The target is an Hsp20/alpha crystallin family protein from Actinomycetota: MPRRDLYVDWSRTRYVTRRESGFSPNIDVYYCGEPQRAIVKVDLAGVKLSEVGIEVSGRHLAIIGERHVQETEGRVYQQVEIPSGQFRRVVEFQVEVDAEAASATYEDGILRIELPLRDPSETTRRVPIGRK

The starting antibody Fv, numbered sequentially along each chain, was: VH: EVQLVQSGAEVKKPGSSVKVSCKASGGSLLDYVISWVRQAPGQGLEWMGGIIPLFGKTNYAQKFQGRVTITADESTSTAYMELSSLRSEDTAVYYCARRKFSIIKDGYESWGQGTLVTVSS VL: NFMLTQPHSVSESPGKTVTISCTRSSGSIGRGSVYWYQQRPGSAPTTVIYRNKKRPSGVPDRFSGSIDSSSNSASLTISGLKTEDEADYYCQSRDKSRGHSVFGGGTKLTVL

Predicted structure:
């Protein structure tokens, strides 16, 4: 049954312009025992892994990158809700994490970062006083 | 590809301070880890400290704690290293270096050209 | 903190192979990534090896890096030595838990 009711009357449709404004991705952060670790999940659907940067230091984790939109001339947007452009997200943990033991996986647009928690007793080792 | 341009050579008297700048072409400092490394004449490379501008976090080598201040100005894409209470032993070439955050925990650094600081009376 | 120990100097003839060691004083060498820098007189350092064994674009494949857990050391190997390889070489490792970086003392390579 060929019908024209799928035809959109552009004369009545409000149009929007897509602009890349940057965004902050949604995240989940939780803690596990055995071993004690922090888990961070980042919703980065549509982001190429090569476009993602991660840095971990002390109690901080940063996730940075860019979600690109391929623009083609002649597009008329009815609705634009998927954020695009550069992203930065910083997470501050309740305790120090072991940056050297951090691991990450990227699957189905979800970046999963696992960060072992730091044993505070191991940070009390004294450093000899150096010469001046 | 990325150029780090440092401020010019300086001659300083003992007891004074020096502030060396390091300007990056293009991009935001918030994507980078920035380090300062010095080299006294005939000596090796010595890490002084660094900054992660996105975290507002600085770390200093114990030897320089209390004398060095590392800052970053995002609006000008410029990092600074200030060393106070200068001594003749502080005569050295001072390098800035930076690396971008990467999905792999460590990348490699791009180095500035170096800034000679001479401390003499 | 830990220290990285390198031989003060090494020398070898053109066409031969040299290995420069970098021994970590405490904690596992495998815990952090090891970087190698070449510095020619009057120039800033340049990276020749990162993350233990990877080469930046433009670095010849005769430069290689390795890790030896049993001796707790890293090595930079330069095969087919050329006179242009005469330089100082530094290893570096990062202490990410303290936010520090540690350089080895440097090795002067002389190509005779």
């Amino acid at each position: 049954m060929p019908r024209r009711d799928l035809y959109v009357d552009w004369s009545r449709t409000r149009y929007v312009t897509r602009r890349e404004s940057g965004f902050s991705p949604n995240i989940d952060v939780y803690y596990c025992g055995e071993p004690q670790r922090a888990i961070v999940k980042v919703d980065l659907a549509g982001v190429k892994l090569s476009e993602v940067g991660i840095e971990v230091s002390g109690r901080h984790l940063a996730i940075i990158g860019e979600r690109h939109v391929q623009e083609t001339e002649g597009r008329v947007y009815q609705q634009v809700e998927i954020p695009s452009g550069q992203f930065r997200r910083v997470v501050e943990f309740q305790v120090e994490v072991d940056a050297e033991a951090a691991s990450a996986t990227y699957e189905d647009g979800i970046l999963r970062i696992e960060l072992p928690l730091r044993d505070p007793s191991e940070t009390t080792r004294r450093v000899p006083i150096g010469r001046k | 590809e990325v150029q780090l341009v440092q401020s010019g050579a300086e001659v300083k008297k003992p007891g004074s301070s020096v502030k060396v700048s390091c300007k990056a072409s293009g991009g935001s400092l918030l994507d980078y880890v920035i380090s300062w490394v010095r080299q006294a004449p005939g000596q090796g490379l010595e890490w002084m400290g660094g900054i992660i501008p996105l975290f507002g976090k600085t770390n200093y080598a114990q030897k320089f704690q209390g004398r060095v201040t590392i800052t970053a100005d995002e609006s000008t894409s410029t990092a600074y290293m200030e060393l106070s209470s200068l001594r003749s032993e502080d005569t050295a070439v001072y390098y800035c270096a930076r690396r971008k955050f990467s999905i792999i925990k460590d990348g490699y650094e791009s180095w500035g050209q170096g800034t000679l600081v001479t401390v003499s009376s | 903190n830990f220290m990285l120990t390198q031989p003060h100097s090494v020398s070898e003839s053109p066409g031969k192979t040299v290995t420069i060691s970098c021994t970590r004083s405490s904690g596992s060498i495998g815990r952090g990534s090891v970087y190698w820098y070449q510095q020619r007189p009057g120039s800033a350092p340049t990276t020749v090896i990162y993350r233990n064994k990877k080469r930046p674009s433009g670095v010849p494949d005769r430069f290689s890096g390795s890790i030896d857990s049993s001796s707790n050391s890293a090595s930079l190997t330069i095969s087919g030595l050329k006179t242009e390889d005469e330089a100082d070489y530094y290893c570096q490792s990062r202490d990410k838990s303290r936010g520090h970086s540690v350089f080895g003392g440097g090795t002067k390579l002389t190509v005779l």

Every structure and effect on binding described here is a computed estimate, presumably a reasonable one, and none was measured.

## Round 1: VH Phe101

Leucine in place of VH Phe101, in CDR-H3, was computed to be strongly unfavorable. The phenylalanine had lain across target strand residues Gly53, Glu55, Ala62 and Ile64, whereas the variant could not be placed reliably. Small residues such as glycine and alanine leave a shallow surface that a broad ring probably covers better than a branched side chain.

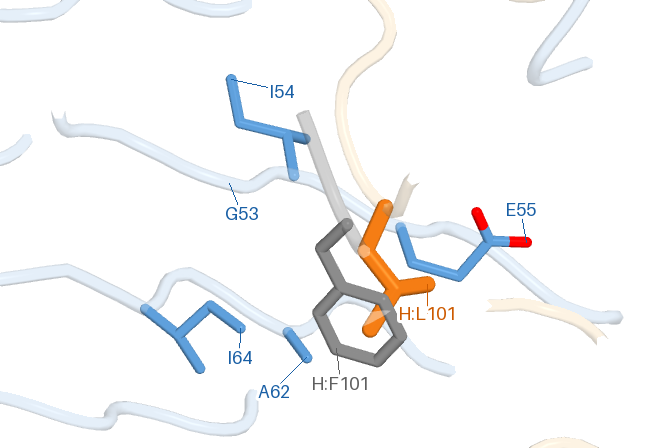
Leucine in place of VH Phe101, with the old side chain gray, the new one orange, and target Gly53, Glu55, Ala62 and Ile64 blue. These views use one predicted model apiece and draw its polar contacts as dashes; a bond that most other predictions lack is treated as absent in the text.

## Round 2: VH Ser102 and Lys105

With isoleucine in place of VH Ser102 and serine in place of VH Lys105, the design came out far behind in the prediction. In the parent sequence's CDR-H3, Ser102 had hydrogen-bonded backbone to backbone with target Ile54, while Lys105 only grazed target Glu55 and Ala99. No dependable complex emerged to show which mutation did the harm.

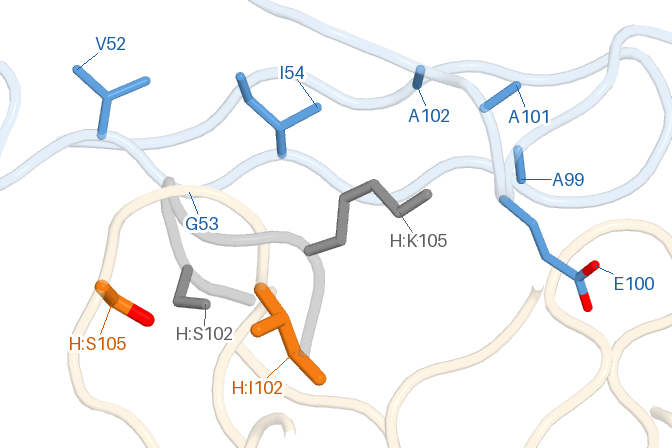
Isoleucine and serine in place of VH Ser102 and Lys105, near target Ile54 and Ala99.

## Round 3: VL Arg98

Leucine in place of VL Arg98, in CDR-L3, was computed to be unfavorable. The arginine had made no consistent contact with the target, and the variant's placement was uncertain, so the contacts do not explain this result.

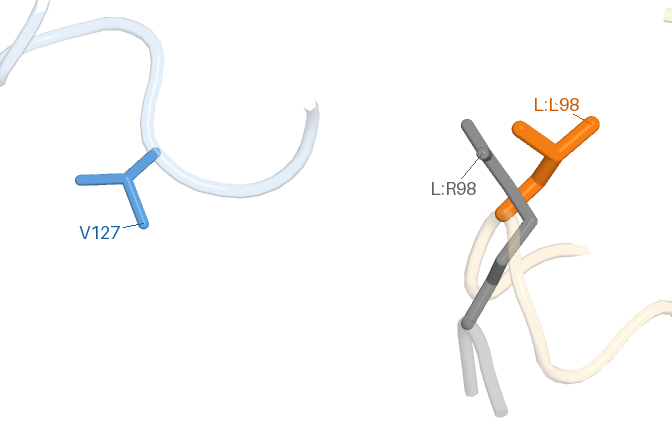
Leucine in place of VL Arg98, shown with target Val127.

## Round 4: VH Leu30 and Val33

Threonine in place of VH Leu30 and isoleucine in place of VH Val33, both in CDR-H1, left the design far behind in the prediction. The leucine had rested against target Arg88 and the valine against target Glu55. Lost nonpolar contact or added crowding could be responsible, but the modelled complex was too uncertain to tell.

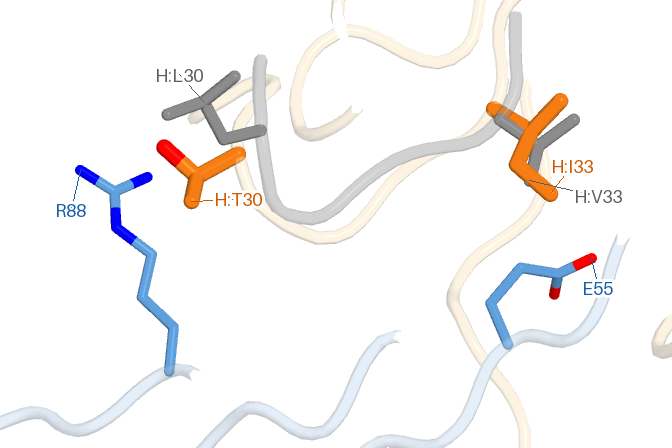
Threonine and isoleucine in place of VH Leu30 and Val33, beside target Arg88 and Glu55.

## Round 5: VH Ser28 and Val33

Threonine in place of VH Ser28, paired with leucine in place of VH Val33, was computed to be unfavorable. The CDR-H1 serine had hydrogen-bonded to target Arg88; the new residues had no trustworthy contacts to compare. Both variants that enlarged VH Val33 fell behind, hinting at limited room near target Glu55, although each carried a second mutation.

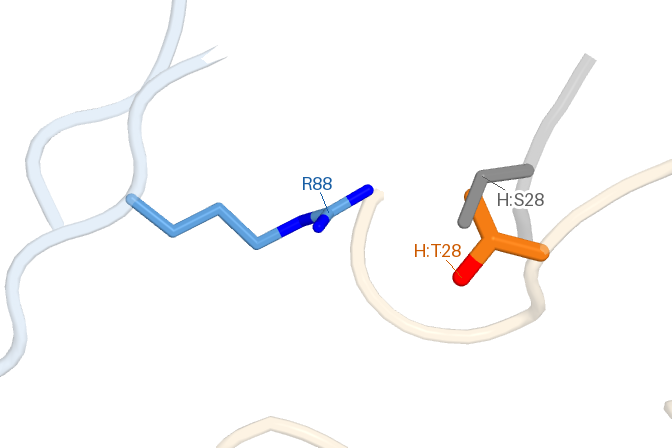
Threonine in place of VH Ser28, beside target Arg88.

## Round 6: VH Ser102 and VL Ser97

A variant with phenylalanine in place of VH Ser102 and glutamate in place of VL Ser97 came out far behind in the prediction. The VH serine had bonded to the backbone of target Ile54, and the VL serine had touched target Arg118. Glutamate might seem a natural partner for that arginine, but nearby target Asp98 and Glu100 could repel it. Without a credible structure, the bulky ring was an equally possible cause.

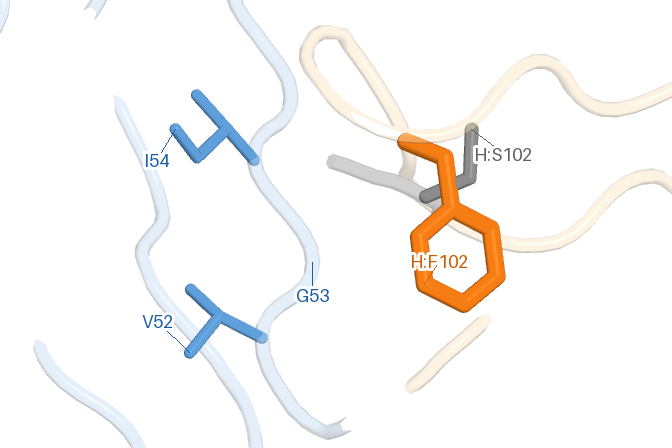
Phenylalanine in place of VH Ser102, near target Val52, Gly53 and Ile54.

## Round 7: VH Ser102 and VL Arg98

Tyrosine in place of VH Ser102 with aspartate in place of VL Arg98 was computed to be unfavorable. The backbone bond to target Ile54 could not be assessed, because the antibody found no convincing position. An aromatic ring may fit poorly beside that strand, but replacing VL Arg98 alone had already been costly.

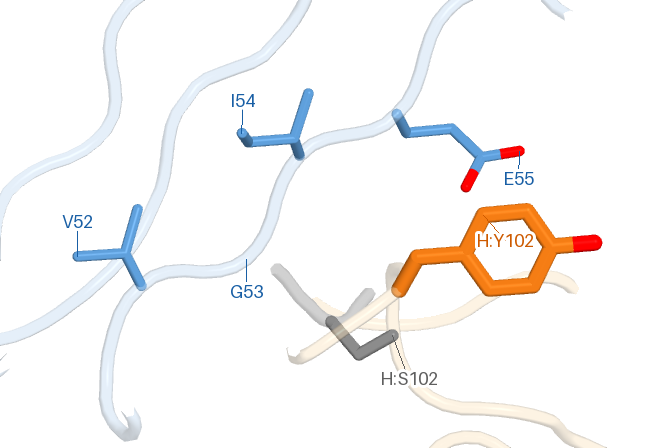
Tyrosine in place of VH Ser102, alongside target Val52 through Glu55.

## Round 8: VH Asp31

Leucine in place of VH Asp31, in CDR-H1, put the design far behind in the prediction. The aspartate had formed a salt bridge with target Arg88 and leaned on target Ile64, while the variant gave no reliable arrangement. Leucine has a similar shape but no charge, so losing the salt bridge is a likely explanation.

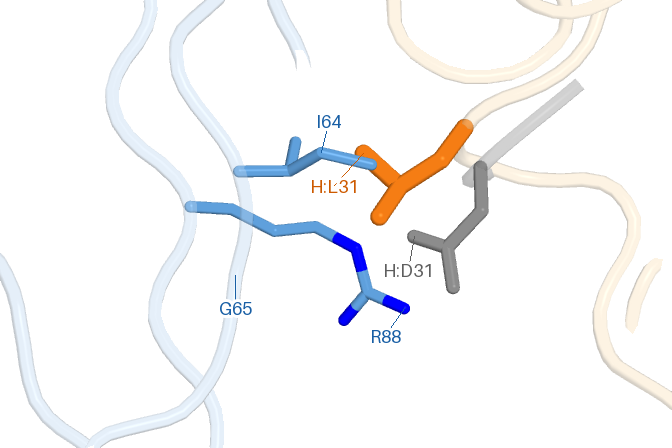
Leucine in place of VH Asp31, overlaid on the parent's pose near target Ile64, Gly65 and Arg88.

## Round 9: VH Ser102 and Ile104

Glutamate in place of VH Ser102 with leucine in place of VH Ile104 was computed to be favorable. The glutamate kept the backbone bond to target Ile54, so this position did not require a small side chain. Where the isoleucine had lacked a steady partner, leucine reached target Leu49, and VH Lys105 settled against target Val52. The added packing may have helped, though neither mutation was tested alone. Both entered the parent sequence.

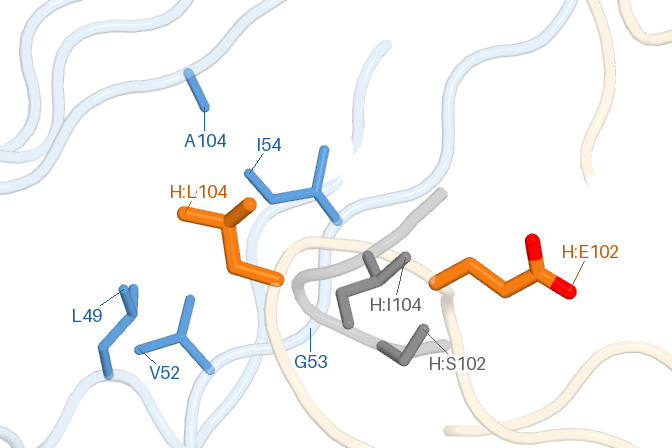
Glutamate and leucine in place of VH Ser102 and Ile104, near target Leu49, Val52 and Ile54.

## Round 10: VH Lys57 and VL His100

With threonine in place of VH Lys57 and leucine in place of VL His100, the design came out ahead in the prediction. The VH position, in CDR-H2, traded a glancing contact with target Ser57 for one with target His60. Neither residue at the VL position engaged the target steadily. VL Lys96 regained a salt bridge to target Glu55 seen in the starting design, but the mutated residues' own contacts explain little. Both mutations were carried forward.

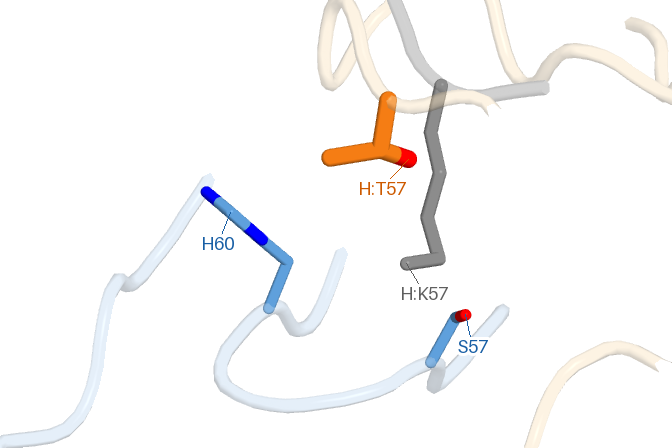
Threonine in place of VH Lys57, near target Ser57 and His60.

## Round 11: VH Glu102 and VL Ser97

Asparagine in place of both VH Glu102 and VL Ser97 came out about level in the prediction. The VH backbone bond to target Ile54 persisted. The VL asparagine kept a hydrogen bond to target Ala99 and exchanged those with target Glu100 for bonds to Asp98 and Arg118. Elsewhere, VH Ser28 lost its bond to target Arg88 and VL Lys96 its salt bridge. Gains and losses may have cancelled, and the parent sequence was retained.

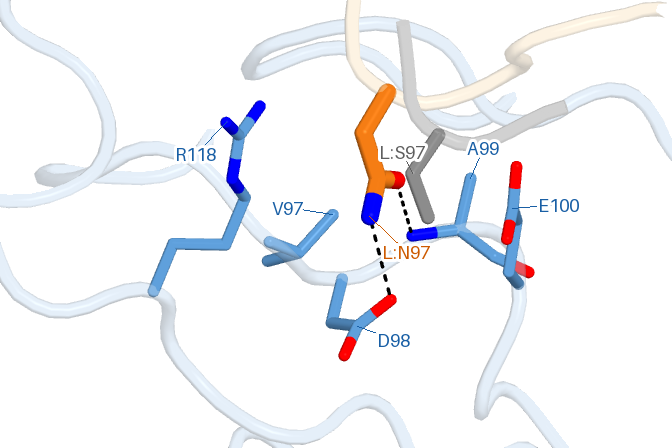
Asparagine in place of VL Ser97, among target Asp98, Ala99, Glu100 and Arg118.

## Round 12: VH Ile103

Glycine in place of VH Ile103, in CDR-H3, was computed to be favorable. The isoleucine had pressed against target Ile54, whereas glycine only brushed target Ser50 and Val52. However, VH Leu104 gained contact with target Glu51, and VH Leu54 with target Arg88. Glycine's flexibility may have let the loop settle better, even though VL Lys96 lost its salt bridge and VH Glu102 approached the like-charged target Glu55. This variant became the parent sequence.

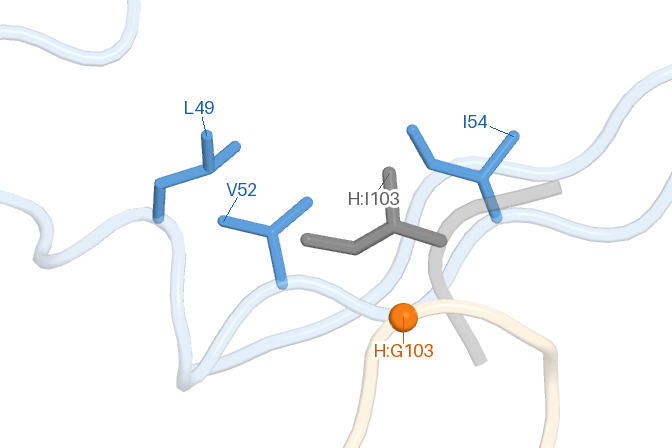
Glycine in place of VH Ile103, near target Leu49, Val52 and Ile54.

## Round 13: VH Gly103 and VL Lys96

Isoleucine back in place of VH Gly103, together with serine in place of VL Lys96, came out far behind in the prediction. The isoleucine again met target Ile54, and VH Leu104 shifted from target Glu51 and Val52 to target Leu49, Ile54 and Ala104. The serine hydrogen-bonded to target Ser57 and Glu100 but lacked the lysine's packing against the latter. Undoing the glycine presumably explains part of the drop, and removing a positive charge from acidic surroundings may have added to it.

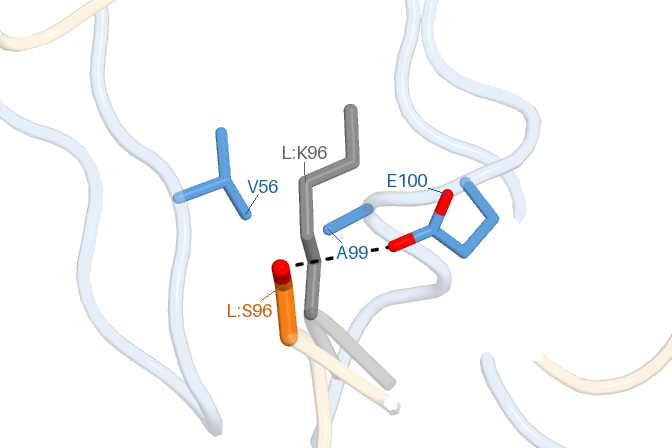
Serine in place of VL Lys96, near target Val56, Ala99 and Glu100.

## Round 14: VH Phe101 and Leu104

Arginine in place of VH Phe101 with aspartate in place of VH Leu104 was computed to be highly unfavorable. The ring had covered the patch around target Ala62 and Ile64, and the leucine had lain along target Glu51, Val52 and Gly53. The variant yielded no dependable complex. Both mutations put charges where nonpolar side chains had packed, so either could have been disruptive.

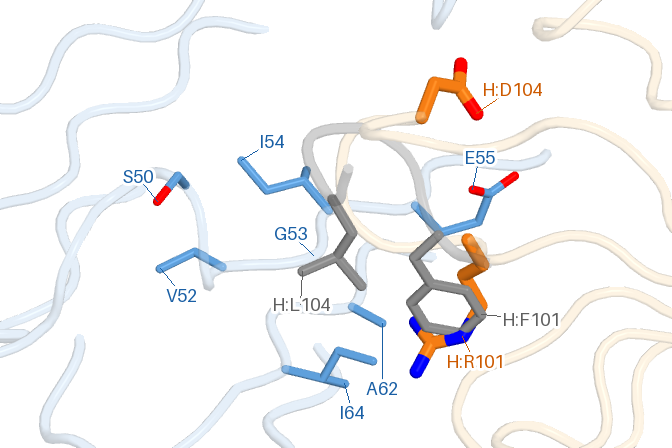
Arginine and aspartate in place of VH Phe101 and Leu104, overlaid on the parent's pose near target Val52, Gly53, Glu55 and Ile64.

## What the predictions favor

The round 12 design was the best overall, far ahead of the start in the prediction and with a confidently modelled interface. It carried VH Thr57, Glu102, Gly103 and Leu104, plus VL Leu100.

Its sequence was: VH: EVQLVQSGAEVKKPGSSVKVSCKASGGSLLDYVISWVRQAPGQGLEWMGGIIPLFGTTNYAQKFQGRVTITADESTSTAYMELSSLRSEDTAVYYCARRKFEGLKDGYESWGQGTLVTVSS VL: NFMLTQPHSVSESPGKTVTISCTRSSGSIGRGSVYWYQQRPGSAPTTVIYRNKKRPSGVPDRFSGSIDSSSNSASLTISGLKTEDEADYYCQSRDKSRGLSVFGGGTKLTVL

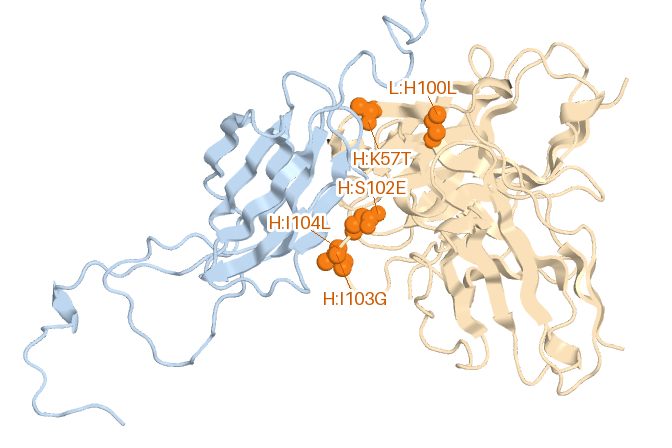
The final complex, with the target pale blue, the antibody pale orange and side chains that differ from the start as orange spheres.

The predictions favor nonpolar cover over the target's strands, from an aromatic ring at VH 101 alongside VH Phe55 and Leu54, neither of which was varied. Around this core they favor complementary charges, most clearly VH Asp31 against target Arg88. VH Arg99 with target Glu55, and VL Arg31 with target Asp98, fit the same pattern but went untested.

In CDR-H3, the preferred arrangement has a backbone bond from VH 102 to target Ile54, which serine, glutamate and asparagine all supported, followed by glycine and leucine. Beside target Ala99 and Glu100, it has lysine at VL 96 and a small, neutral hydrogen-bonding residue at VL 97.

The predictions argue against leucine in place of VH Phe101, VH Asp31 or VL Arg98. Less firmly, since the evidence came from paired mutations, they discourage enlarging VH Val33, hydrophobic or aromatic residues at VH 102, and acidic residues at VH 104 or VL 97.